The target is an NAD(P)-dependent dehydrogenase of the short-chain alcohol dehydrogenase family, from Paracoccaceae. Its site is a β-strand flanked by helices, offering backbone hydrogen bonds between largely nonpolar surfaces.

Target sequence: MAGPEQVNALFDTIERDLGPVSVLVNNAGIAISSDFLDYSLEDFRKVIDVNLVSVFQATQRAAKTMVAQGIRGAIINMSSINAVVAIPKIPAYCASKGGVMQLTKSAALALAPHGIRVNAVGPGSIDTEMMAGINASPEAMATALSRTPLRRVGTAREIGDTVAFLASDKASYITGETIYVDGGRLGLNYTC

Starting 64-residue minibinder: MKRYMSKGDWNFKIAPLNGDDEDSGALILVAVRNGKPIEPEYDEDDASETVKFMLEIMLSLIEL

Backbone model:
Amino acid sequence: MAGPEQVNALFDTIERDLGPVSVLVNNAGIAISSDFLDYSLEDFRKVIDVNLVSVFQATQRAAKTMVAQGIRGAIINMSSINAVVAIPKIPAYCASKGGVMQLTKSAALALAPHGIRVNAVGPGSIDTEMMAGINASPEAMATALSRTPLRRVGTAREIGDTVAFLASDKASYITGETIYVDGGRLGLNYTC
Amino acid sequence: MKRYMSKGDWNFKIAPLNGDDEDSGALILVAVRNGKPIEPEYDEDDASETVKFMLEIMLSLIEL
């Protein structure tokens, strides 16, 4: 977990080398899987620190510069459908992504007077080697598709297009929202 | 691994929040308007899946 001095040094370097930030995207997502009754406090804290505390740190630091420089910027936080639906073996991940959803709202409300918008994207199943998991089975993929009305995993580019939209002036009246990009998964009560 | 790109008046950078560890699980992408000119560099060949994901987001921002 990065300390406050590391975060400040990173942004000081970015500001020196490139200039003041107008758009920040936070992508912080580790998952540690274990049975709930054996889930260690240390692992729980680690997931919270990486997935949630780091998002707060980067958001706060970038926003300070935006406010000081009069930049009406945009912040996009990567959440997950697991902010609103859960998986039993990853309680810290689910809690962290729910936390990102609420942090996004709180930051958006606080930063609105400065013209800074803060939103999140909640992906469903996306085609990445890391997200498909080393431990994923063909049965897990079949289950994921049975819960996805569009009958395919999404692509990283499809997530990126939503992030770009939220960062753009076309989203000028959107702040504090989490946009779920999930192929219809959250709206589905049964399988398809 | 180089994580800079430029388009028009915009400069983009991907960086780990936790030092140089791209696999720490916390990456940021920043966009700077009217930033200092830098030589754009983008290299997908050795990038982790998390970095590749962020590079796709960066490319979407560039197209706006």

None of these binders has been made or assayed; their structures and binding effects are predictions. The binder's third strand pairs with the target strand, while its helix lies along target residues Ala156 to Ala164. Each design is compared with the incumbent, the best so far.

The first design combines G19P, V32I and R33K. Binder Val32, in the third strand, rests against target Leu18 through Val21, while loop residues Gly19 and Arg33 graze target Gln6 and Ser22, respectively. The ranking is essentially unchanged, and the edits are dropped. Pro19 has no lasting contact, and Ile32 and Lys33 keep their predecessors' partners, as conservative replacements often do.

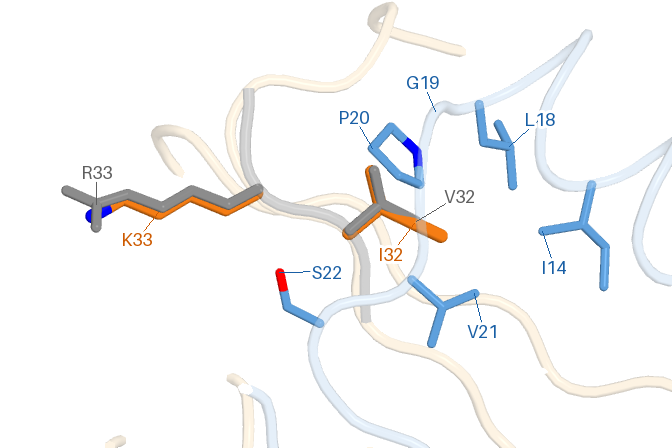
V32I and R33K near target Leu18 through Ser22, with old side chains gray, new ones orange and target residues blue. Each close-up shows one of several predicted models, with close polar atoms joined by dashes; the text counts only contacts that most of the models share.

Next, V32I accompanies L17V and S60R. Binder Leu17 reaches from a loop to target Val7, Ser54 and Ala58, and helical Ser60 hydrogen-bonds to target Asp161. Predicted binding is about the same, so the incumbent stays. The shorter Val17 only brushes the target, and Arg60 lies against the like-charged target Arg157, suggesting some tolerance at both positions.

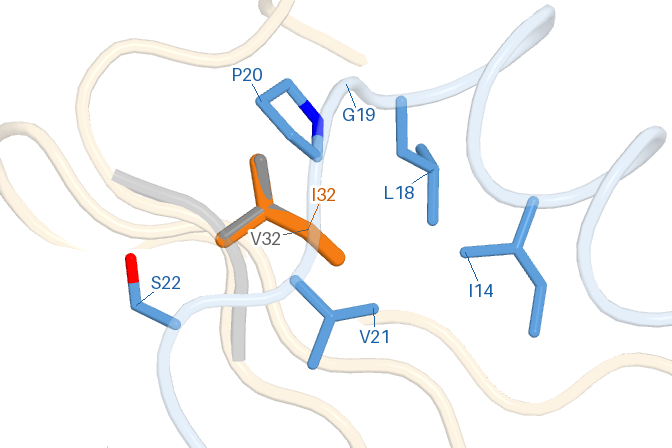
V32I beside target Leu18, Gly19, Pro20 and Val21.

K13L and L29F alter the second and third strands, where Lys13 contacts target Ile14 and Leu29 pairs with target Val25. This design is predicted to bind worse and is discarded. Both new residues keep those partners, but contacts with target Leu10 and Val21 loosen elsewhere. The bulkier phenylalanine may disturb the sheet's fit, though neither edit is tested alone.

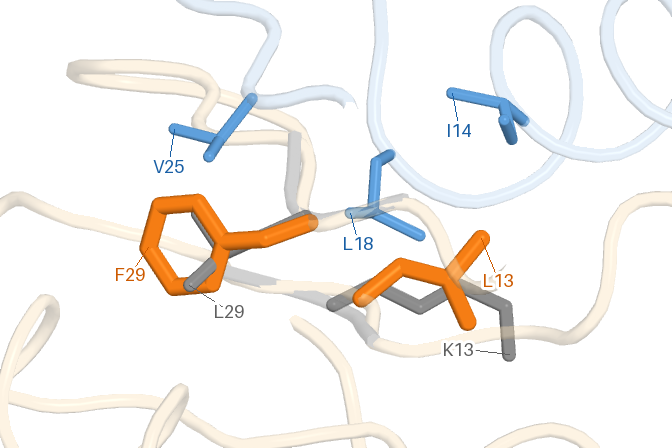
L29F and K13L with target Ile14, Leu18 and Val25.

W10T replaces a second-strand tryptophan lying against target Ser22, and T50N a helical threonine that grazes target Asn27 and Met130. The calculation favors the pair, and both edits are carried forward. Thr10 has no lasting target contact and Asn50 only brushes target Asn27, while binder Ala31 gains a backbone hydrogen bond to target Ser22. The paired strand may settle better, but the edited residues' own contacts do not explain the gain.

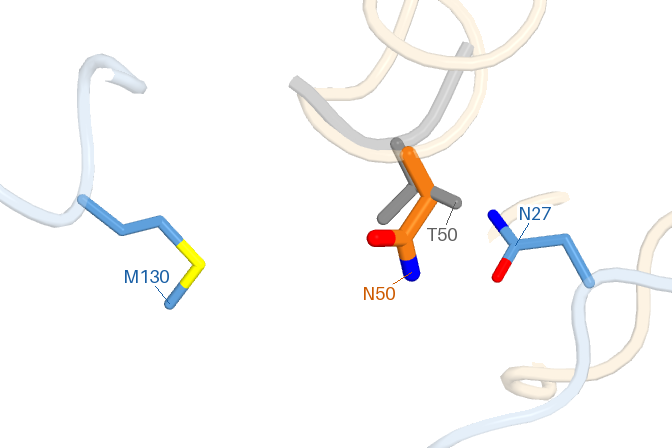
T50N near target Asn27 and Met130.

V32I and S60R return with N18D, which changes a loop residue touching target Ala2. Val32 and Ser60 still meet the target's Leu18 region and Asp161, respectively. The design ranks level with the incumbent and is not kept. Asp18 and Ile32 preserve the packing. Arg60 gives up serine's hydrogen bonds, and binder Glu56 loses a salt bridge to target Arg157, losses that arginine's broader packing perhaps offsets.

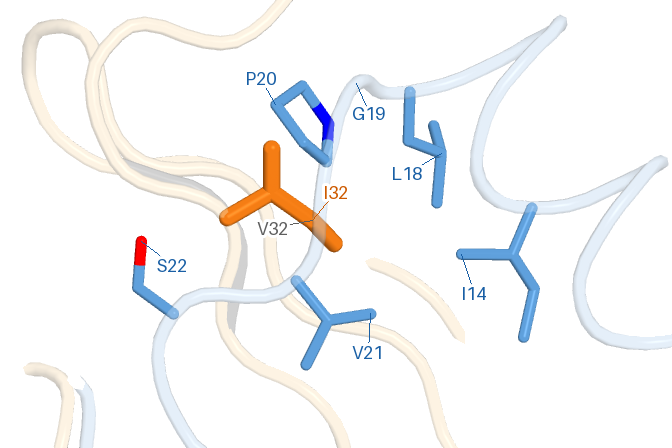
V32I with target Ile14 and Leu18 through Ser22.

Another design makes L27F, L29A and E56L. Binder Leu27 and Leu29 form backbone hydrogen bonds with target Asn27 and Val25, and helical Glu56 pairs with target Arg157. The combination is expected to reduce affinity greatly and is rejected. Both strand positions keep their backbone bonds, but Ala29 no longer packs against target Val25, and Leu56 cannot form a salt bridge. Either loss could contribute.

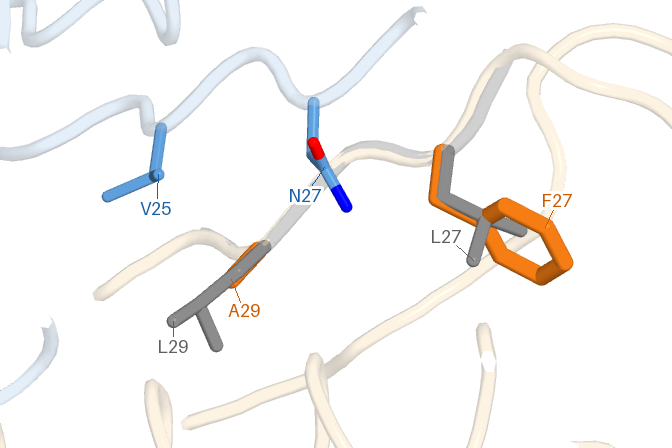
L29A and L27F opposite target Val25 and Asn27.

I38E changes a loop residue skimming target Asp17 and Leu18, while E63I changes a helical salt-bridge partner of target Arg157. The result is a much poorer predicted binder, and the incumbent stands. Glu38 brings negative charge near target Asp17, and Ile63 hardly reaches the arginine. Less suitable electrostatics at either place is a plausible cause.

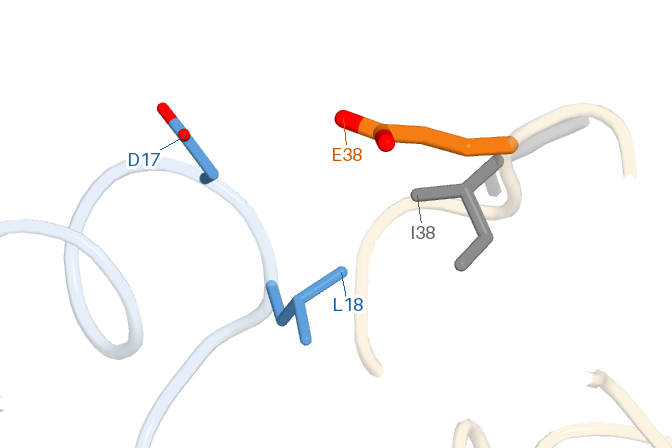
I38E beside target Asp17 and Leu18.

K13A and L27Y revisit the strand residues that meet target Ile14 and Asn27. The calculation shows no clear preference, and neither edit is retained. Ala13 still touches target Ile14, and Tyr27 keeps the backbone bond, an interaction that requires no particular side chain.

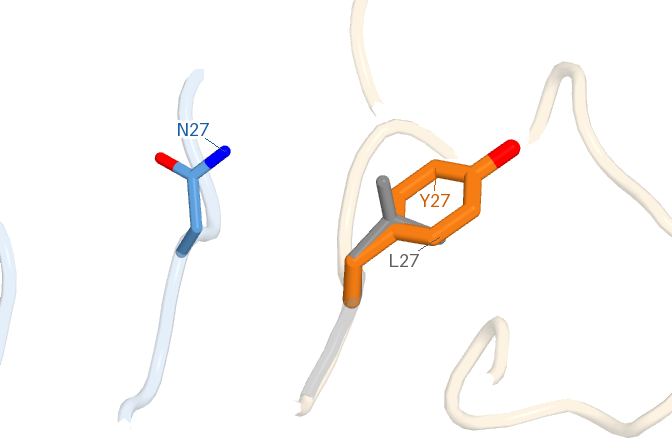
L27Y opposite target Asn27.

P16K, L17I and V32F come together. Second-strand Pro16 grazes target Leu10, Leu17 contacts target Val7, Ser54 and Ala58, and Val32 covers target Leu18 through Val21. The design ranks far worse and is set aside. Lys16 remains peripheral, Ile17 trades target Ser54 for Leu10, and Phe32 loses target Pro20 and Val21. The backbone bond between binder Gly25 and target Gly29 also disappears. An oversized ring or the loss of proline's rigidity may unsettle the sheet.

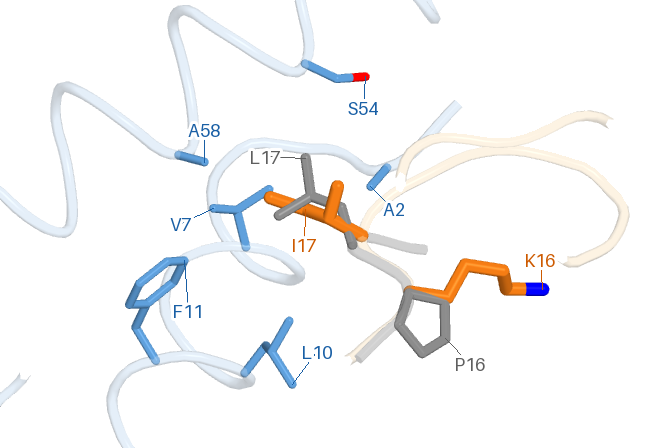
L17I and P16K among target Val7, Leu10, Ser54 and Ala58.

E49F, K52F and L64W place aromatic rings along and just beyond the helix. Glu49 contacts target Glu129 and Met130, Lys52 lightly touches that glutamate, and Leu64 meets target Ala164 and Ser168. The calculation strongly disfavors the set, which is dropped. Phe49 reaches target Met130 and Met131, Phe52 makes little contact, and Trp64 adds target Phe165, but binder Ser60 loses its bond to the backbone of target Asp161. The added packing may not repay the loss of a polar helix surface.

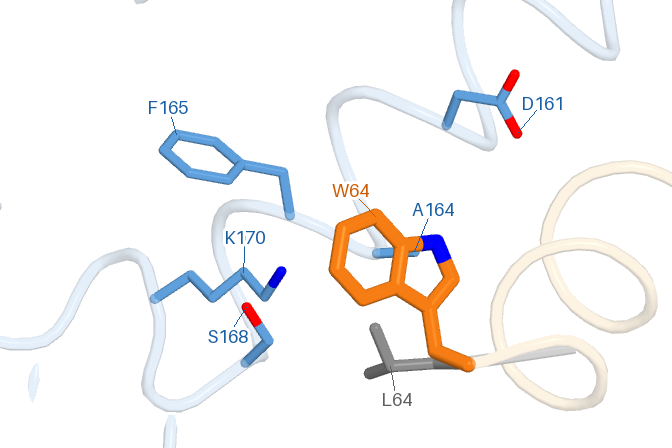
L64W near target Ala164, Phe165 and Ser168.

The next edits are I28K, E49A and E56K. Third-strand Ile28 nestles among target Leu10, Phe11 and Leu24, while Glu49 adjoins target Glu129 and Glu56 pairs with target Arg157. Binding is predicted to be far worse, and the incumbent remains. The variant cannot be placed reliably, so its contacts are unknown. Burying Lys28 in a nonpolar pocket and setting Lys56 beside an arginine are both likely to be costly.

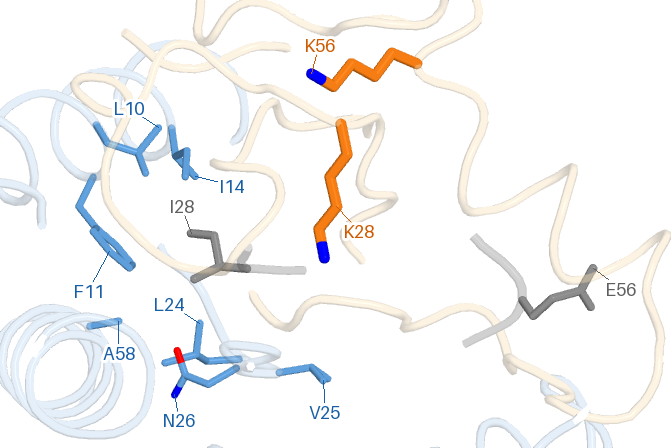
I28K and E56K laid onto the incumbent's pose, with target Leu10, Phe11 and Leu24.

Y4D and F12E alter aromatic residues of the first and second strands, and E49W alters the helical neighbor of target Glu129 and Met130. Tyr4 rests on target Leu18, which Phe12 only brushes. This design also ranks far worse and is discarded. No dependable binding arrangement emerges. The new acids could weaken the nonpolar cover over target Leu18 or the binder's own fold, though the tryptophan may contribute.

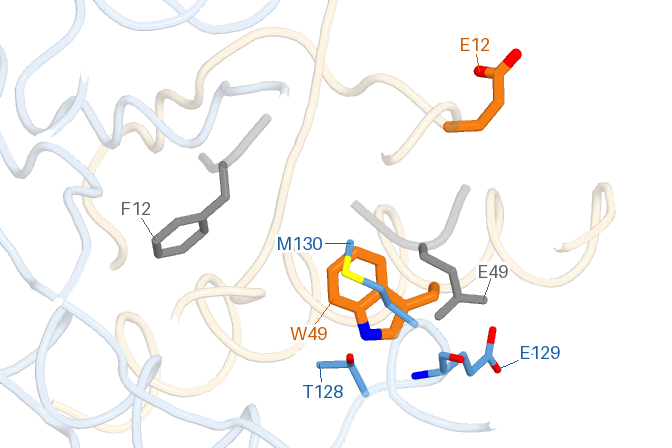
E49W and F12E, with target Thr128, Glu129 and Met130.

N18D now joins R33Y and N50D. Binder Asn18 touches target Ala2, Arg33 contacts and hydrogen-bonds to target Ser22, and Asn50 grazes target Asn27. These edits are expected to enhance affinity, and the design becomes the incumbent. Tyr33 keeps the backbone bond and extends its packing to target Val23, while both aspartates retain the earlier contacts. The ring's wider coverage is a plausible reason, but its effect is not isolated.

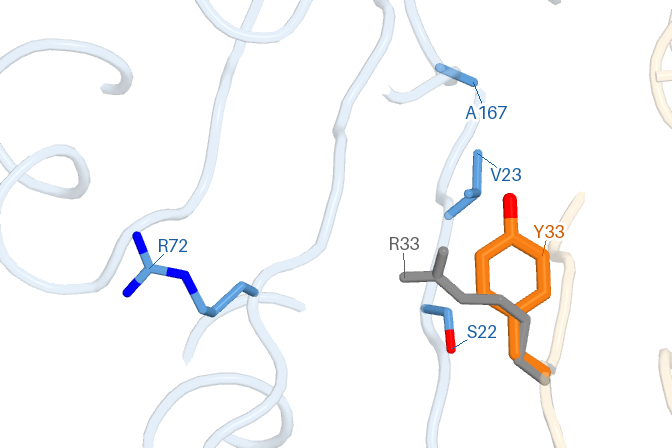
R33Y with target Ser22, Val23, Arg72 and Ala167.

Y4I, I38G and D50Q change the tyrosine on target Leu18 and residues lightly touching target Asp17 and Asn27, respectively. The design is a far poorer predicted binder and is not adopted. Its placement is too uncertain to assign contacts. Loss of the aromatic ring, or added loop flexibility from glycine, may be responsible.

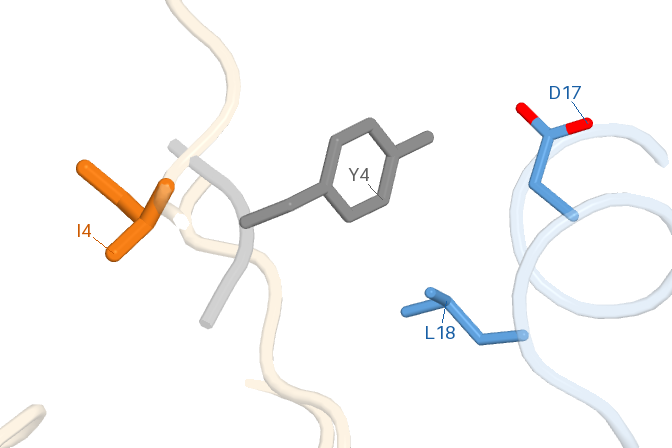
Y4I beside target Asp17 and Leu18.

S6H changes a first-strand residue with no lasting target contact, and G35A a loop glycine skimming target Leu18. The pair is strongly disfavored by the calculation and is dropped. Neither new residue gains a partner, while binder Tyr4 leaves target Leu18 and binder Lys36 loses its bond to target Arg16. The loop may need a backbone shape that glycine adopts more easily.

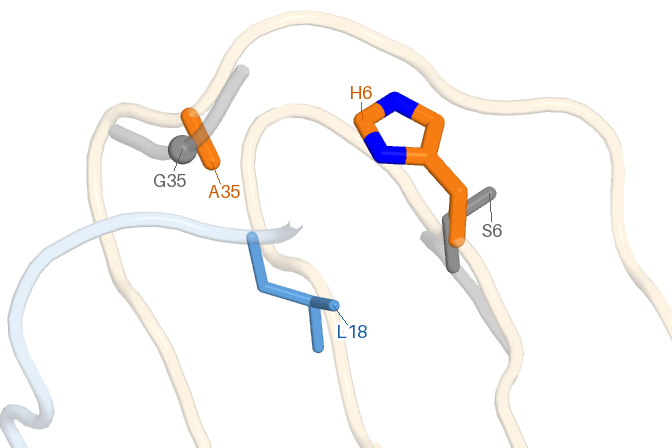
G35A and S6H, with target Leu18.

The best design overall carries W10T, N18D, R33Y and T50D, the last by way of asparagine. It ranks far better than the start, with a confidently predicted interface.

Final sequence: MKRYMSKGDTNFKIAPLDGDDEDSGALILVAVYNGKPIEPEYDEDDASEDVKFMLEIMLSLIEL

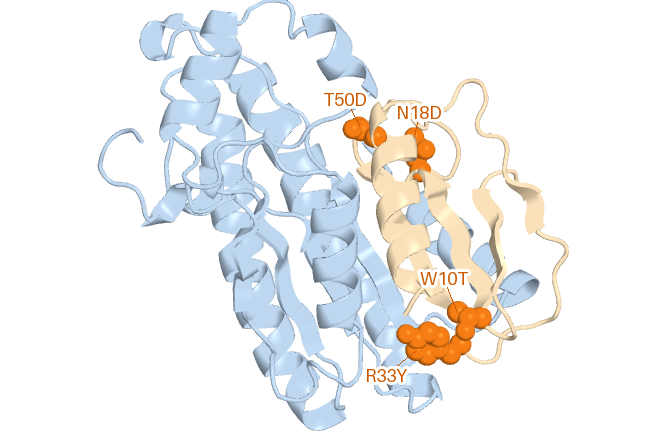
The final complex, with the target pale blue, the binder pale orange and side chains differing from the start as orange spheres.

For this target, the predictions favor a binder strand whose positions 27, 29 and 31 hydrogen-bond along target Ser22 to Asn27, supported by fitted nonpolar side chains. These are binder Ile28 in its pocket, Leu29 against target Val25, Val30 against target Ile14, and valine or isoleucine at 32. Binder Tyr4 and Tyr33 cover the edges, and Phe53, Ile57 and Leu61 seat the helix, with acidic Glu56 and Glu63 near target Arg157. Binder positions 27 and 60 appear to tolerate larger residues.

Because the edits come in groups, the cautions are inferences. The predictions argue against charge at binder position 28, a much smaller or larger residue at 29, a ring at 32, replacing Tyr4 or Gly35, and exchanging the helix's charged residues for nonpolar bulk.